Nanobody design against a DUF2242 domain-containing protein

The nanobody covered a surface of the target, a DUF2242 domain-containing protein from Dechloromonas, formed by β-strands and neighbouring loops. Aromatic and aliphatic side chains lay there among glutamines and charged residues.

Target sequence: MFRSRLLRLSAVATLLAVAGCSTAPAPVYRLESFEAETPFQYHSDLPPLVLCEYGKRALLSQAYEVDASVPSNIRGSKFFQPQAEQQVQLRITLTCMGTGRDTTIYANALQTRYELKAGGSSTGLSVSGLGSISVPWPTDKNSLVKVGEETIADADFYRRLFVLIENLAE

Starting nanobody sequence: EVQLVESGGGLVQTGDSLRLSCAASGSLFGVIIIAWFRQAPGKQRELVARVIFGISTDYADFAKVRFTISRDTAKQTVYLQMSSLRPEDTAVYYCAVGKDDTFYWGQGTQVTVSS

The predicted pose of the binder on its target:
Amino acid sequence: MFRSRLLRLSAVATLLAVAGCSTAPAPVYRLESFEAETPFQYHSDLPPLVLCEYGKRALLSQAYEVDASVPSNIRGSKFFQPQAEQQVQLRITLTCMGTGRDTTIYANALQTRYELKAGGSSTGLSVSGLGSISVPWPTDKNSLVKVGEETIADADFYRRLFVLIENLAE
Amino acid sequence: EVQLVESGGGLVQTGDSLRLSCAASGSLFGVIIIAWFRQAPGKQRELVARVIFGISTDYADFAKVRFTISRDTAKQTVYLQMSSLRPEDTAVYYCAVGKDDTFYWGQGTQVTVSS
């Protein structure tokens, strides 16, 4: 009787230890599959610069600020306020590559999240070996702090964008 | 990397208007904050006006009615329109922009308001 209760307690302790060990995330590089076909690309028979012109129009139609100084590499930026104290910036890059009527447009979307933190920066200079020297910021104003940045991997996000580009090209 | 150069300062009379310009040598694309600061002799640098894109435009109390901050993206330029200038507005005016985690500062332009 005493050994069977000890074995049951040992089994419970073992299960808890295994659960604790299994909560560690895998290194990000192991999640990368490098597949040949991904949702981040769209194939077209339009010439590259024509397709990217429609990419530019697609972003403009959705109220993105656009930099098209390189015609085959279109960059868009748009700000969102999902909550009163949060700013989110979406940055979309469209790259058109190909020859003749064999073009691929590649899309990359980056989401950067900021929070408006109460209390602001200090009004003094920092001279610590790890700190920076900063100009005083009003202490009664909020500071904007980056709290996260990630590539958007959602396939439906890119599908909606490419559908819009395709529809404008008709 | 953004380099900023202010212009449009000078000597003016009380009641005059000035428009300060801040030209960027790099791109202002994707900038998250634009701001103007000023520093009078012997005083600390102080906020004049700030835009946090998607959130707010903030003015110091002395600027709230008289000054307007703006941006022209096509010209890569930030502006401060100043009206009803007073001798206490005499200072060096600095342009600043925030991009990613970095603030970039101009060298400043002198504004002097005579009584």
């Amino acid at each position: 009787m005493f050994r069977s209760r000890l074995l049951r307690l040992s089994a419970v302790a073992t299960l808890l230890a295994v659960a604790g060990c299994s909560t560690a995330p895998a290194p990000v590089y192991r999640l990368e599959s490098f597949e040949a076909e991904t949702p981040f690309q769209y194939h077209s028979d339009l010439p590259p610069l024509v397709l990217c012109e429609y990419g530019k129009r697609a972003l403009l139609s959705q109220a993105y600020e656009v930099d098209a100084s390189v015609p085959s590499n279109i960059r868009g930026s748009k700000f969102f306020q999902p909550q009163a104290e949060q700013q989110v910036q979406l940055r979309i890059t469209l790259t058109c590559m190909g020859t003749g009527r064999d073009t691929t447009i590649y899309a990359n979307a980056l989401q950067t999240r900021y929070e408006l933190k109460a209390g602001g920066s200090s009004t003094g200079l920092s001279v610590s070996g790890l700190g920076s020297i900063s100009v005083p910021w009003p202490t009664d104003k909020n500071s904007l702090v980056k709290v996260g940045e990630e590539t958007i991997a959602d396939a439906d996000f890119y599908r909606r964008l490419f559908v819009l580009i395709e529809n404008l090209a008709e | 990397e953004v380099q900023l150069v202010e212009s449009g300062g000078g000597l003016v009379q009380t009641g005059d208007s000035l428009r300060l310009s801040c030209a960027a040598s790099g791109s202002l694309f994707g900038v998250i904050i634009i701001a103007w600061f000023r520093q009078a002799p012997g005083k600390q640098r102080e906020l004049v006006a700030r835009v946090i894109f998607g959130i707010s435009t903030d003015y110091a109390d002395f600027a709230k009615v008289r000054f307007t901050i703006s941006r022209d993206t096509a010209k890569q330029t930030v502006y401060l329109q100043m009206s009803s200038l007073r001798p206490e507005d005499t200072a060096v005016y600095y342009c600043a922009v925030g991009k990613d985690d970095t603030f970039y500062w101009g060298q400043g332009t002198q504004v002097t308001v005579s009584s």

All structures and binding effects here were computed rather than measured, and may be mistaken. Residues are numbered sequentially along each chain, not by an antibody scheme. Each trial mutated the best nanobody so far, called the parent.

Trial 1. With R50S in CDR2 and D101I in CDR3, predicted binding was unchanged. S50 still touched target W137 but lost the hydrogen bond to the N142 backbone. I101 traded a salt bridge with target K146 for packing against I133 and K146, while binder D100 switched its salt bridge from R91 to K146, perhaps compensating. The parent was kept.

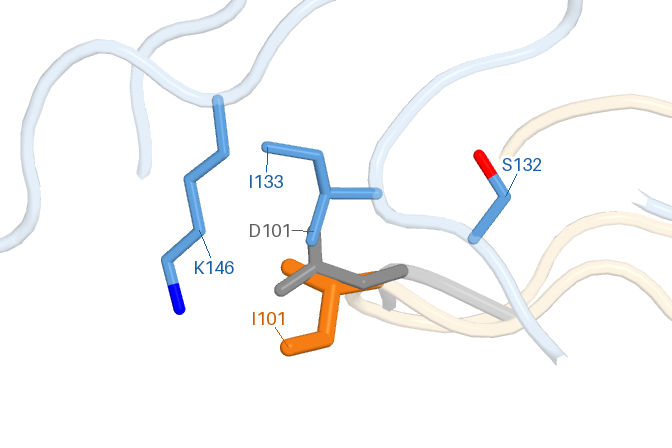
D101I beside target S132, I133 and K146, with the old side chain gray, the new one orange and target residues blue. Here and below, any dashes link polar atoms that lie close in one sampled model; the text follows the consensus of the predictions, so the two can differ.

Trial 2. I55L in CDR2 and D101M also left predicted binding unchanged. L55 reached beyond target Q87 to Q81, E85 and Q86, and M101 lay against Y114, G131 to I133, and K146. The added packing may only have offset the lost salt bridge, and neither mutation was retained.

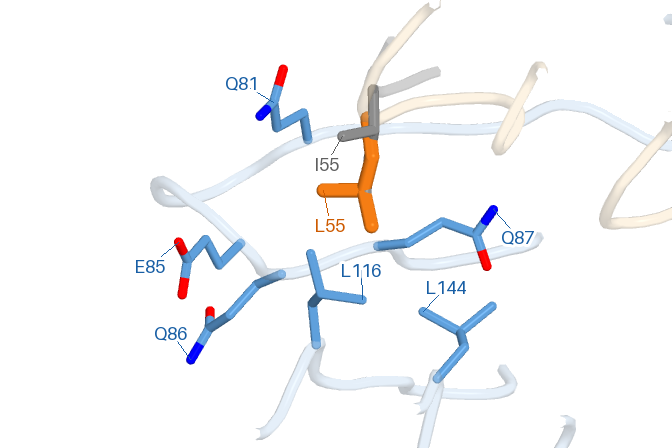
I55L with target Q81, E85, Q86 and Q87.

Trial 3. Predicted binding was unchanged by V31A in CDR1 and D58E in CDR2. Either side chain at 31 only grazed target F79, and neither acid at 58 held a lasting contact, which probably explains the tolerance. The starting design remained the parent.

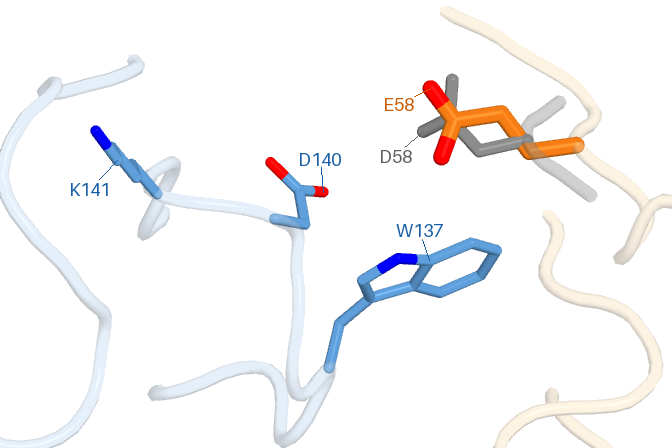
D58E with target W137, D140 and K141.

Trial 4. F29V in CDR1 and I55R were predicted to improve binding greatly. The smaller V29 stayed against target E65, V66 and D67 but left R75 to S77, and the backbone of binder G30 gained a hydrogen bond to E65. Where isoleucine had simply rested on target Q87, the long, polar R55 hydrogen-bonded to it and to the A84 and Q86 backbones, also touching Q81 and L116. Either mutation could have driven the gain, and both were carried forward.

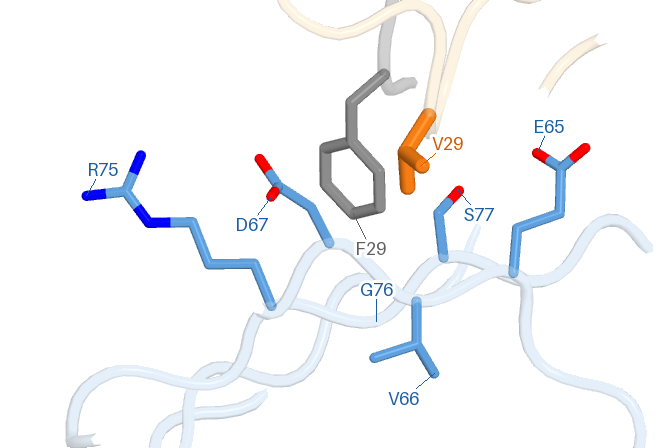
F29V with target E65 to D67 and R75 to S77.

Trial 5. G54Q and R55Y, both in CDR2, were predicted to impair binding. Q54 added a hydrogen bond to target E65 and contact with F79, but Y55 kept only the Q87 hydrogen bond from arginine's network. Binder F53 gained packing yet lost its backbone bond to Q87. The losses apparently outweighed the gains, and the parent stood.

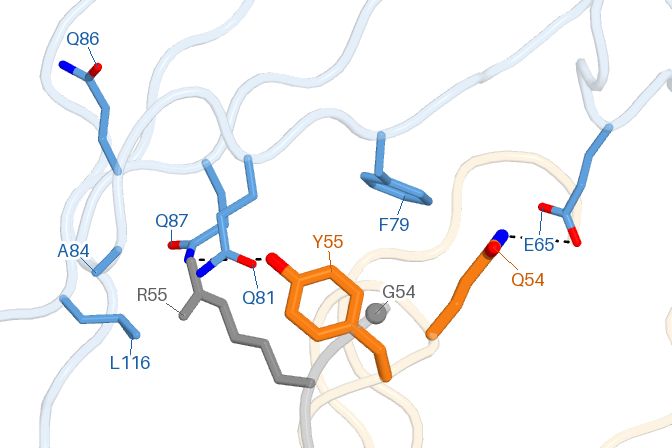
R55Y and G54Q with target E65, F79, Q81 and Q87.

Trial 6. G54N and D58E in CDR2, with G98Y and F103D in CDR3, were predicted to boost binding. In a shifted pose, Y98 lay along target V135, P136 and W137, where glycine had offered no side chain. N54 met target F79, residue 103 moved from V135 to W137, and E58 stayed peripheral. Binder F53 also gained packing against Q87 and Y114. Better aromatic packing plausibly helped, though no mutation was tested alone. All four entered the parent.

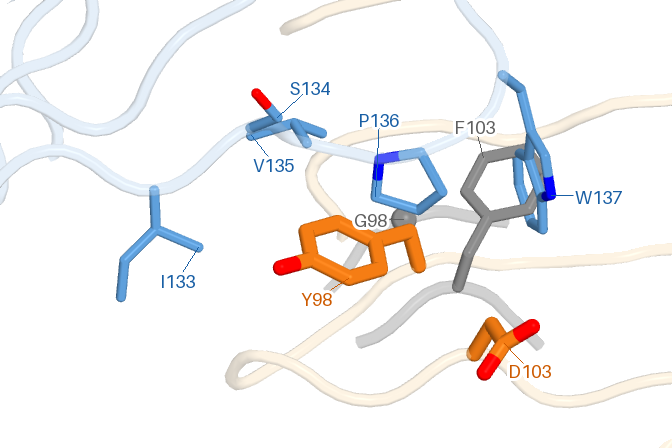
F103D and G98Y with target I133 to W137.

Trial 7. Predicted binding was sharply reduced by V29A and I32Y in CDR1 with A96Y and Y98L in CDR3. In the parent, V29 had touched target E65 to D67, I32 had met F79 and Y114, and both CDR3 residues had met W137. Two new tyrosines might have crowded the interface, but the variant could not be placed reliably and was discarded.

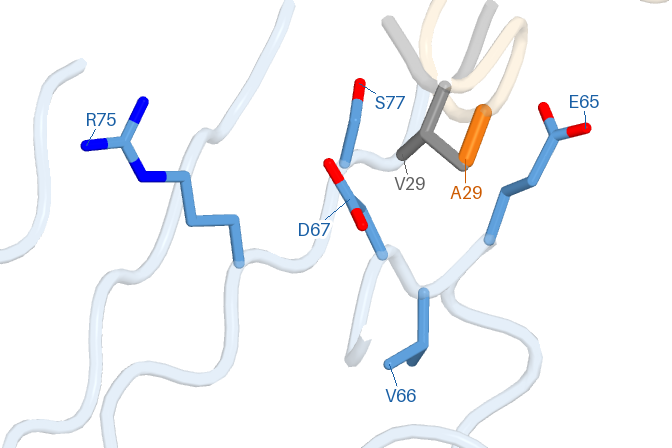
V29A with target E65, V66 and D67.

Trial 8. The CDR2 mutations R50G and F53E were predicted to diminish binding greatly. G50 lost arginine's hydrogen bond to the target W137 backbone. F53 had nestled among target F79, Q87, Y114 and L144, whereas E53 reached only F79, and the pose moved. A carboxylate probably suited this largely nonpolar patch poorly. The parent was retained.

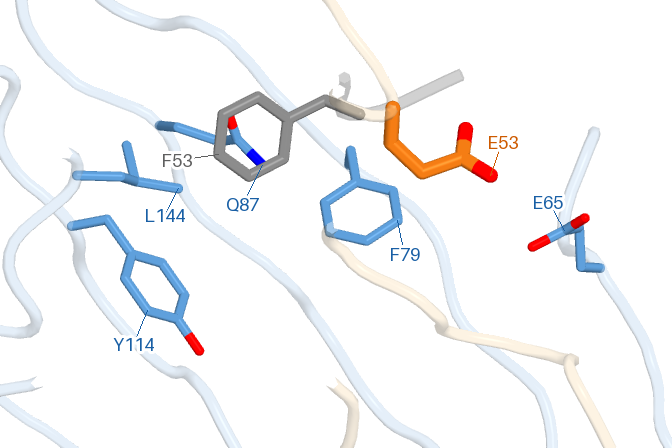
F53E with target F79, Q87, Y114 and L144.

Trial 9. V97Y and Y98H in CDR3 were predicted to impair binding severely. V97 had only brushed target W137, but Y98 had covered V135 to W137, and neither replacement kept a stable contact. Losing that loop packing may have been the cost. Both were dropped.

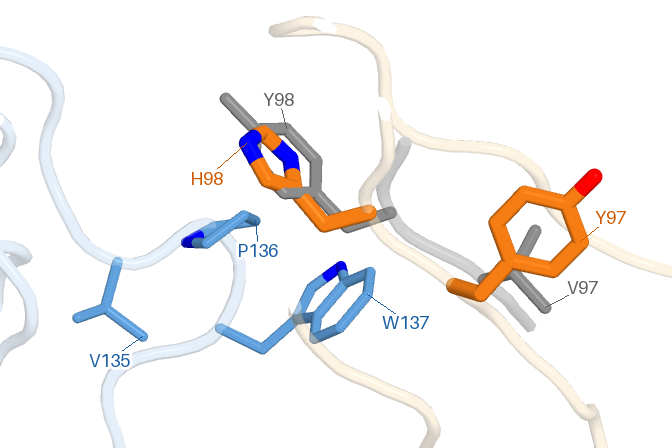
Y98H and V97Y with target V135, P136 and W137.

Trial 10. Predicted binding was improved by I32V in CDR1 and I52L in CDR2. V32, one carbon smaller, preserved the contacts with target F79 and Y114, while residue 52 went from skimming L144 to skimming L116. These contacts did not explain the gain. The variant became the parent.

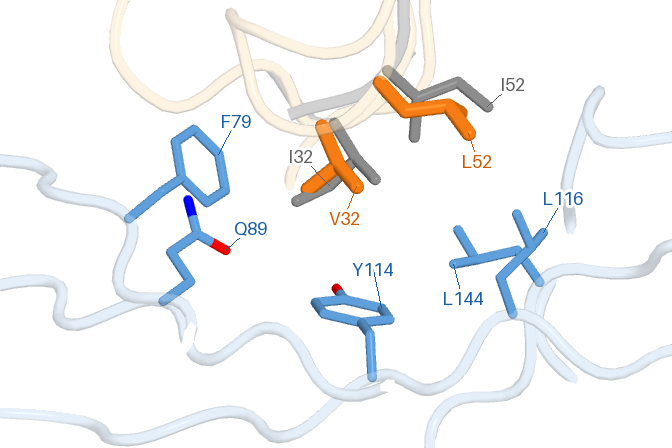
I32V and I52L with target F79, Y114, L116 and L144.

Trial 11. L52Y and D101R were predicted to diminish binding sharply. No reliable pose emerged. D101 had paired with target K146, albeit near the like-charged E149, so reversing its charge may have cost that bridge. Uncharged replacements had been tolerated earlier, however, and the bulky tyrosine at the lightly engaged position 52 was also suspect. The parent stayed.

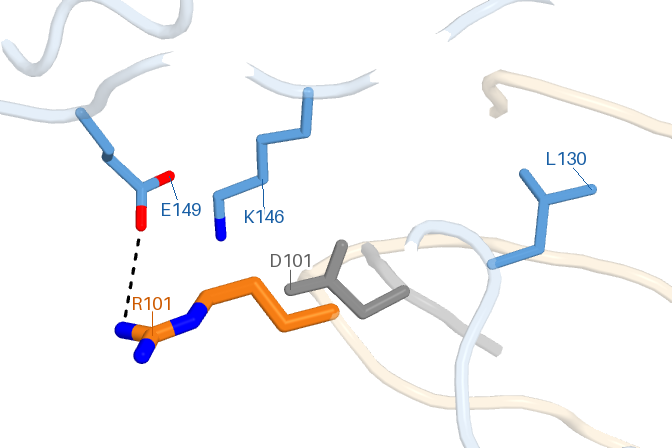
D101R with target L130, K146 and E149.

Trial 12. With I33A, N54Q, R55Y and Y98N, spanning all three CDRs, predicted binding was greatly reduced. The pose shifted, residue 33 left target L144 for W137, and binder V32 lost Y114. Q54 hydrogen-bonded to target E65, and Y55 to Q81 and Q87. R55 and Y98 had made only glancing contacts in this parent, as N98 now did. New polar bonds seemingly could not replace nonpolar packing, and the variant was set aside.

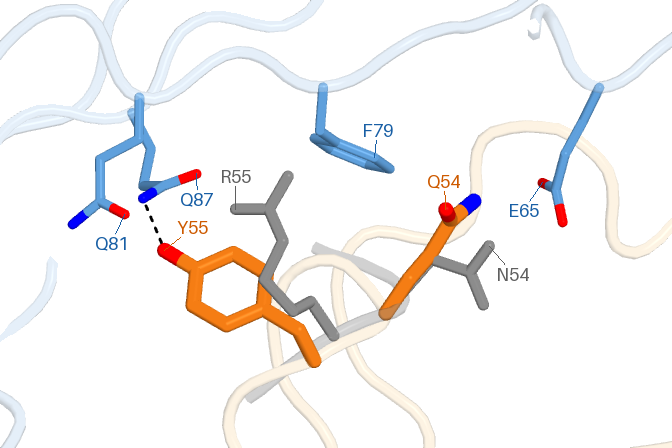
R55Y and N54Q with target E65, F79, Q81 and Q87.

Trial 13. F53I and E58L in CDR2 were predicted to impair binding strongly. Of phenylalanine's four target partners, I53 retained only F79, suggesting that hydrophobicity without the ring's reach was insufficient. L58 found new contacts with target W137 and K141, but binder S27 and R71 lost their polar links to D67 and E65, respectively. Neither mutation was kept.

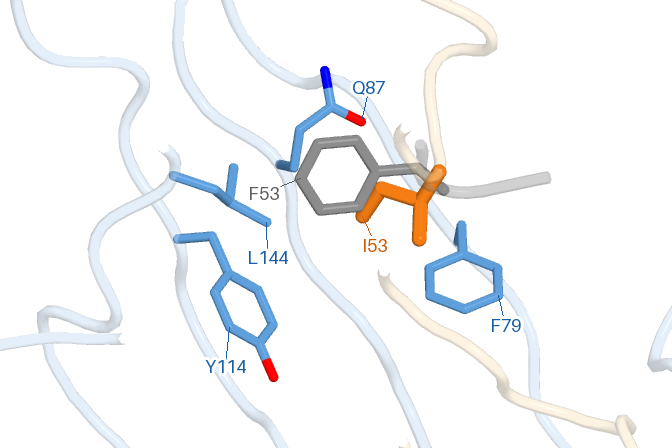
F53I with target F79, Q87, Y114 and L144.

Trial 14. Predicted binding was heavily reduced by V29D and the reversion D103F. The variant had no dependable pose. V29 had sat against target E65, V66 and D67, where another acid would probably be repelled, whereas D103 had only skirted G131 and S132. The parent was retained.

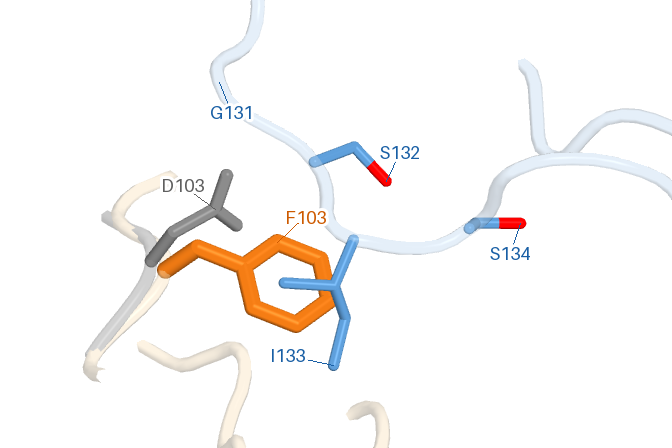
D103F, with the variant laid onto the parent's pose, beside target G131 to S134.

Trial 15. V29I and Y98E were predicted to diminish binding greatly. One enlarged the side chain against target E65 to D67, and the other replaced a ring lightly touching Y114 and L130 with an acid. Without a trustworthy pose the cause remained unclear, and both were dropped.

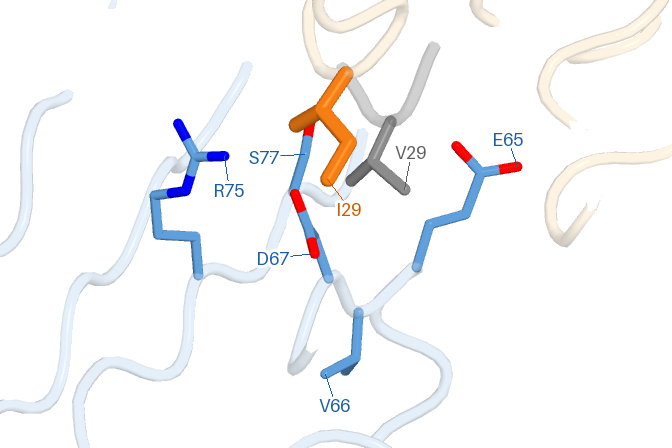
V29I with target E65, V66 and D67.

Trial 16. G30T in CDR1 and F53T were predicted to impair binding severely. The nanobody again could not be placed with confidence. Threonine at 30 might have disturbed glycine's backbone hydrogen bond to target Q89, and at 53 it was probably too small to span F79, Y114 and L144. The parent stood.

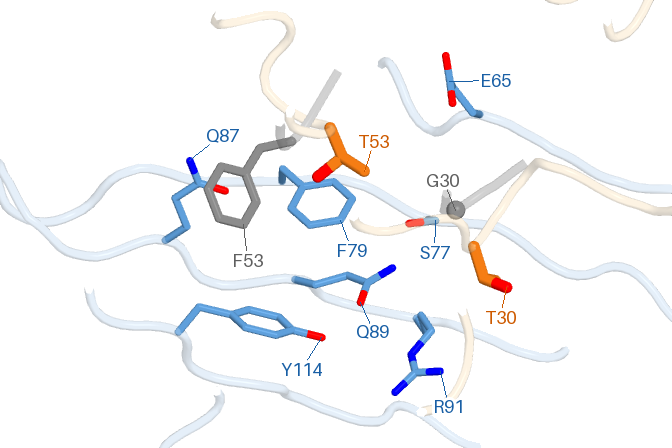
F53T and G30T with target F79, Q87, Q89 and Y114.

The best design came from trial 10 and carried F29V, I32V, I52L, G54N, I55R, D58E, G98Y and F103D. Its predicted binding was greatly improved over the start, and its interface was modelled with confidence.

Final nanobody sequence: EVQLVESGGGLVQTGDSLRLSCAASGSLVGVVIIAWFRQAPGKQRELVARVLFNRSTEYADFAKVRFTISRDTAKQTVYLQMSSLRPEDTAVYYCAVYKDDTDYWGQGTQVTVSS

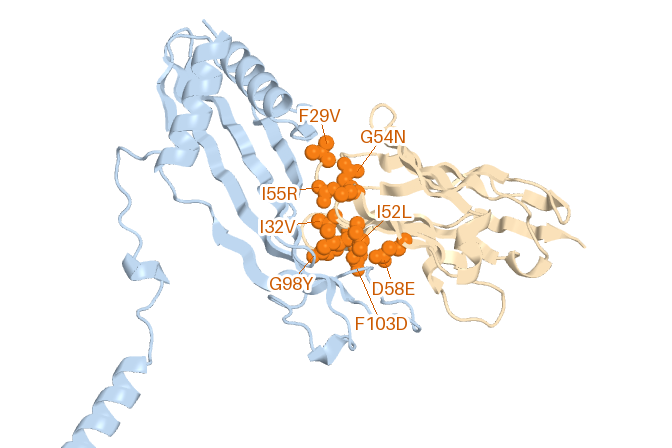
The final complex, with the target pale blue, the binder pale orange and side chains that differ from the start as orange spheres.

The predictions favored a nonpolar centre: an aromatic binder F53 against target F79, Q87, Y114 and L144, supported by aliphatic V32 and I33, with N54 also on F79. Beside it they favored a compact, uncharged V29 against target E65 to D67, and G30 bonding through its backbone to Q89. Binder S27 hydrogen-bonded to target D67, R50 rested on W137, and R71, D100 and D101 formed salt bridges with E65, R91 and K146, respectively, although D101 appeared replaceable early on. R55 and Y98 arrived with predicted gains, and every variant replacing them fared worse, despite their slight final contacts. The changes to avoid, each inferred from combined mutations, were removing the ring at 53 or 98, placing an acid at 29, and introducing tyrosine at 32, 52, 55, 96 or 97.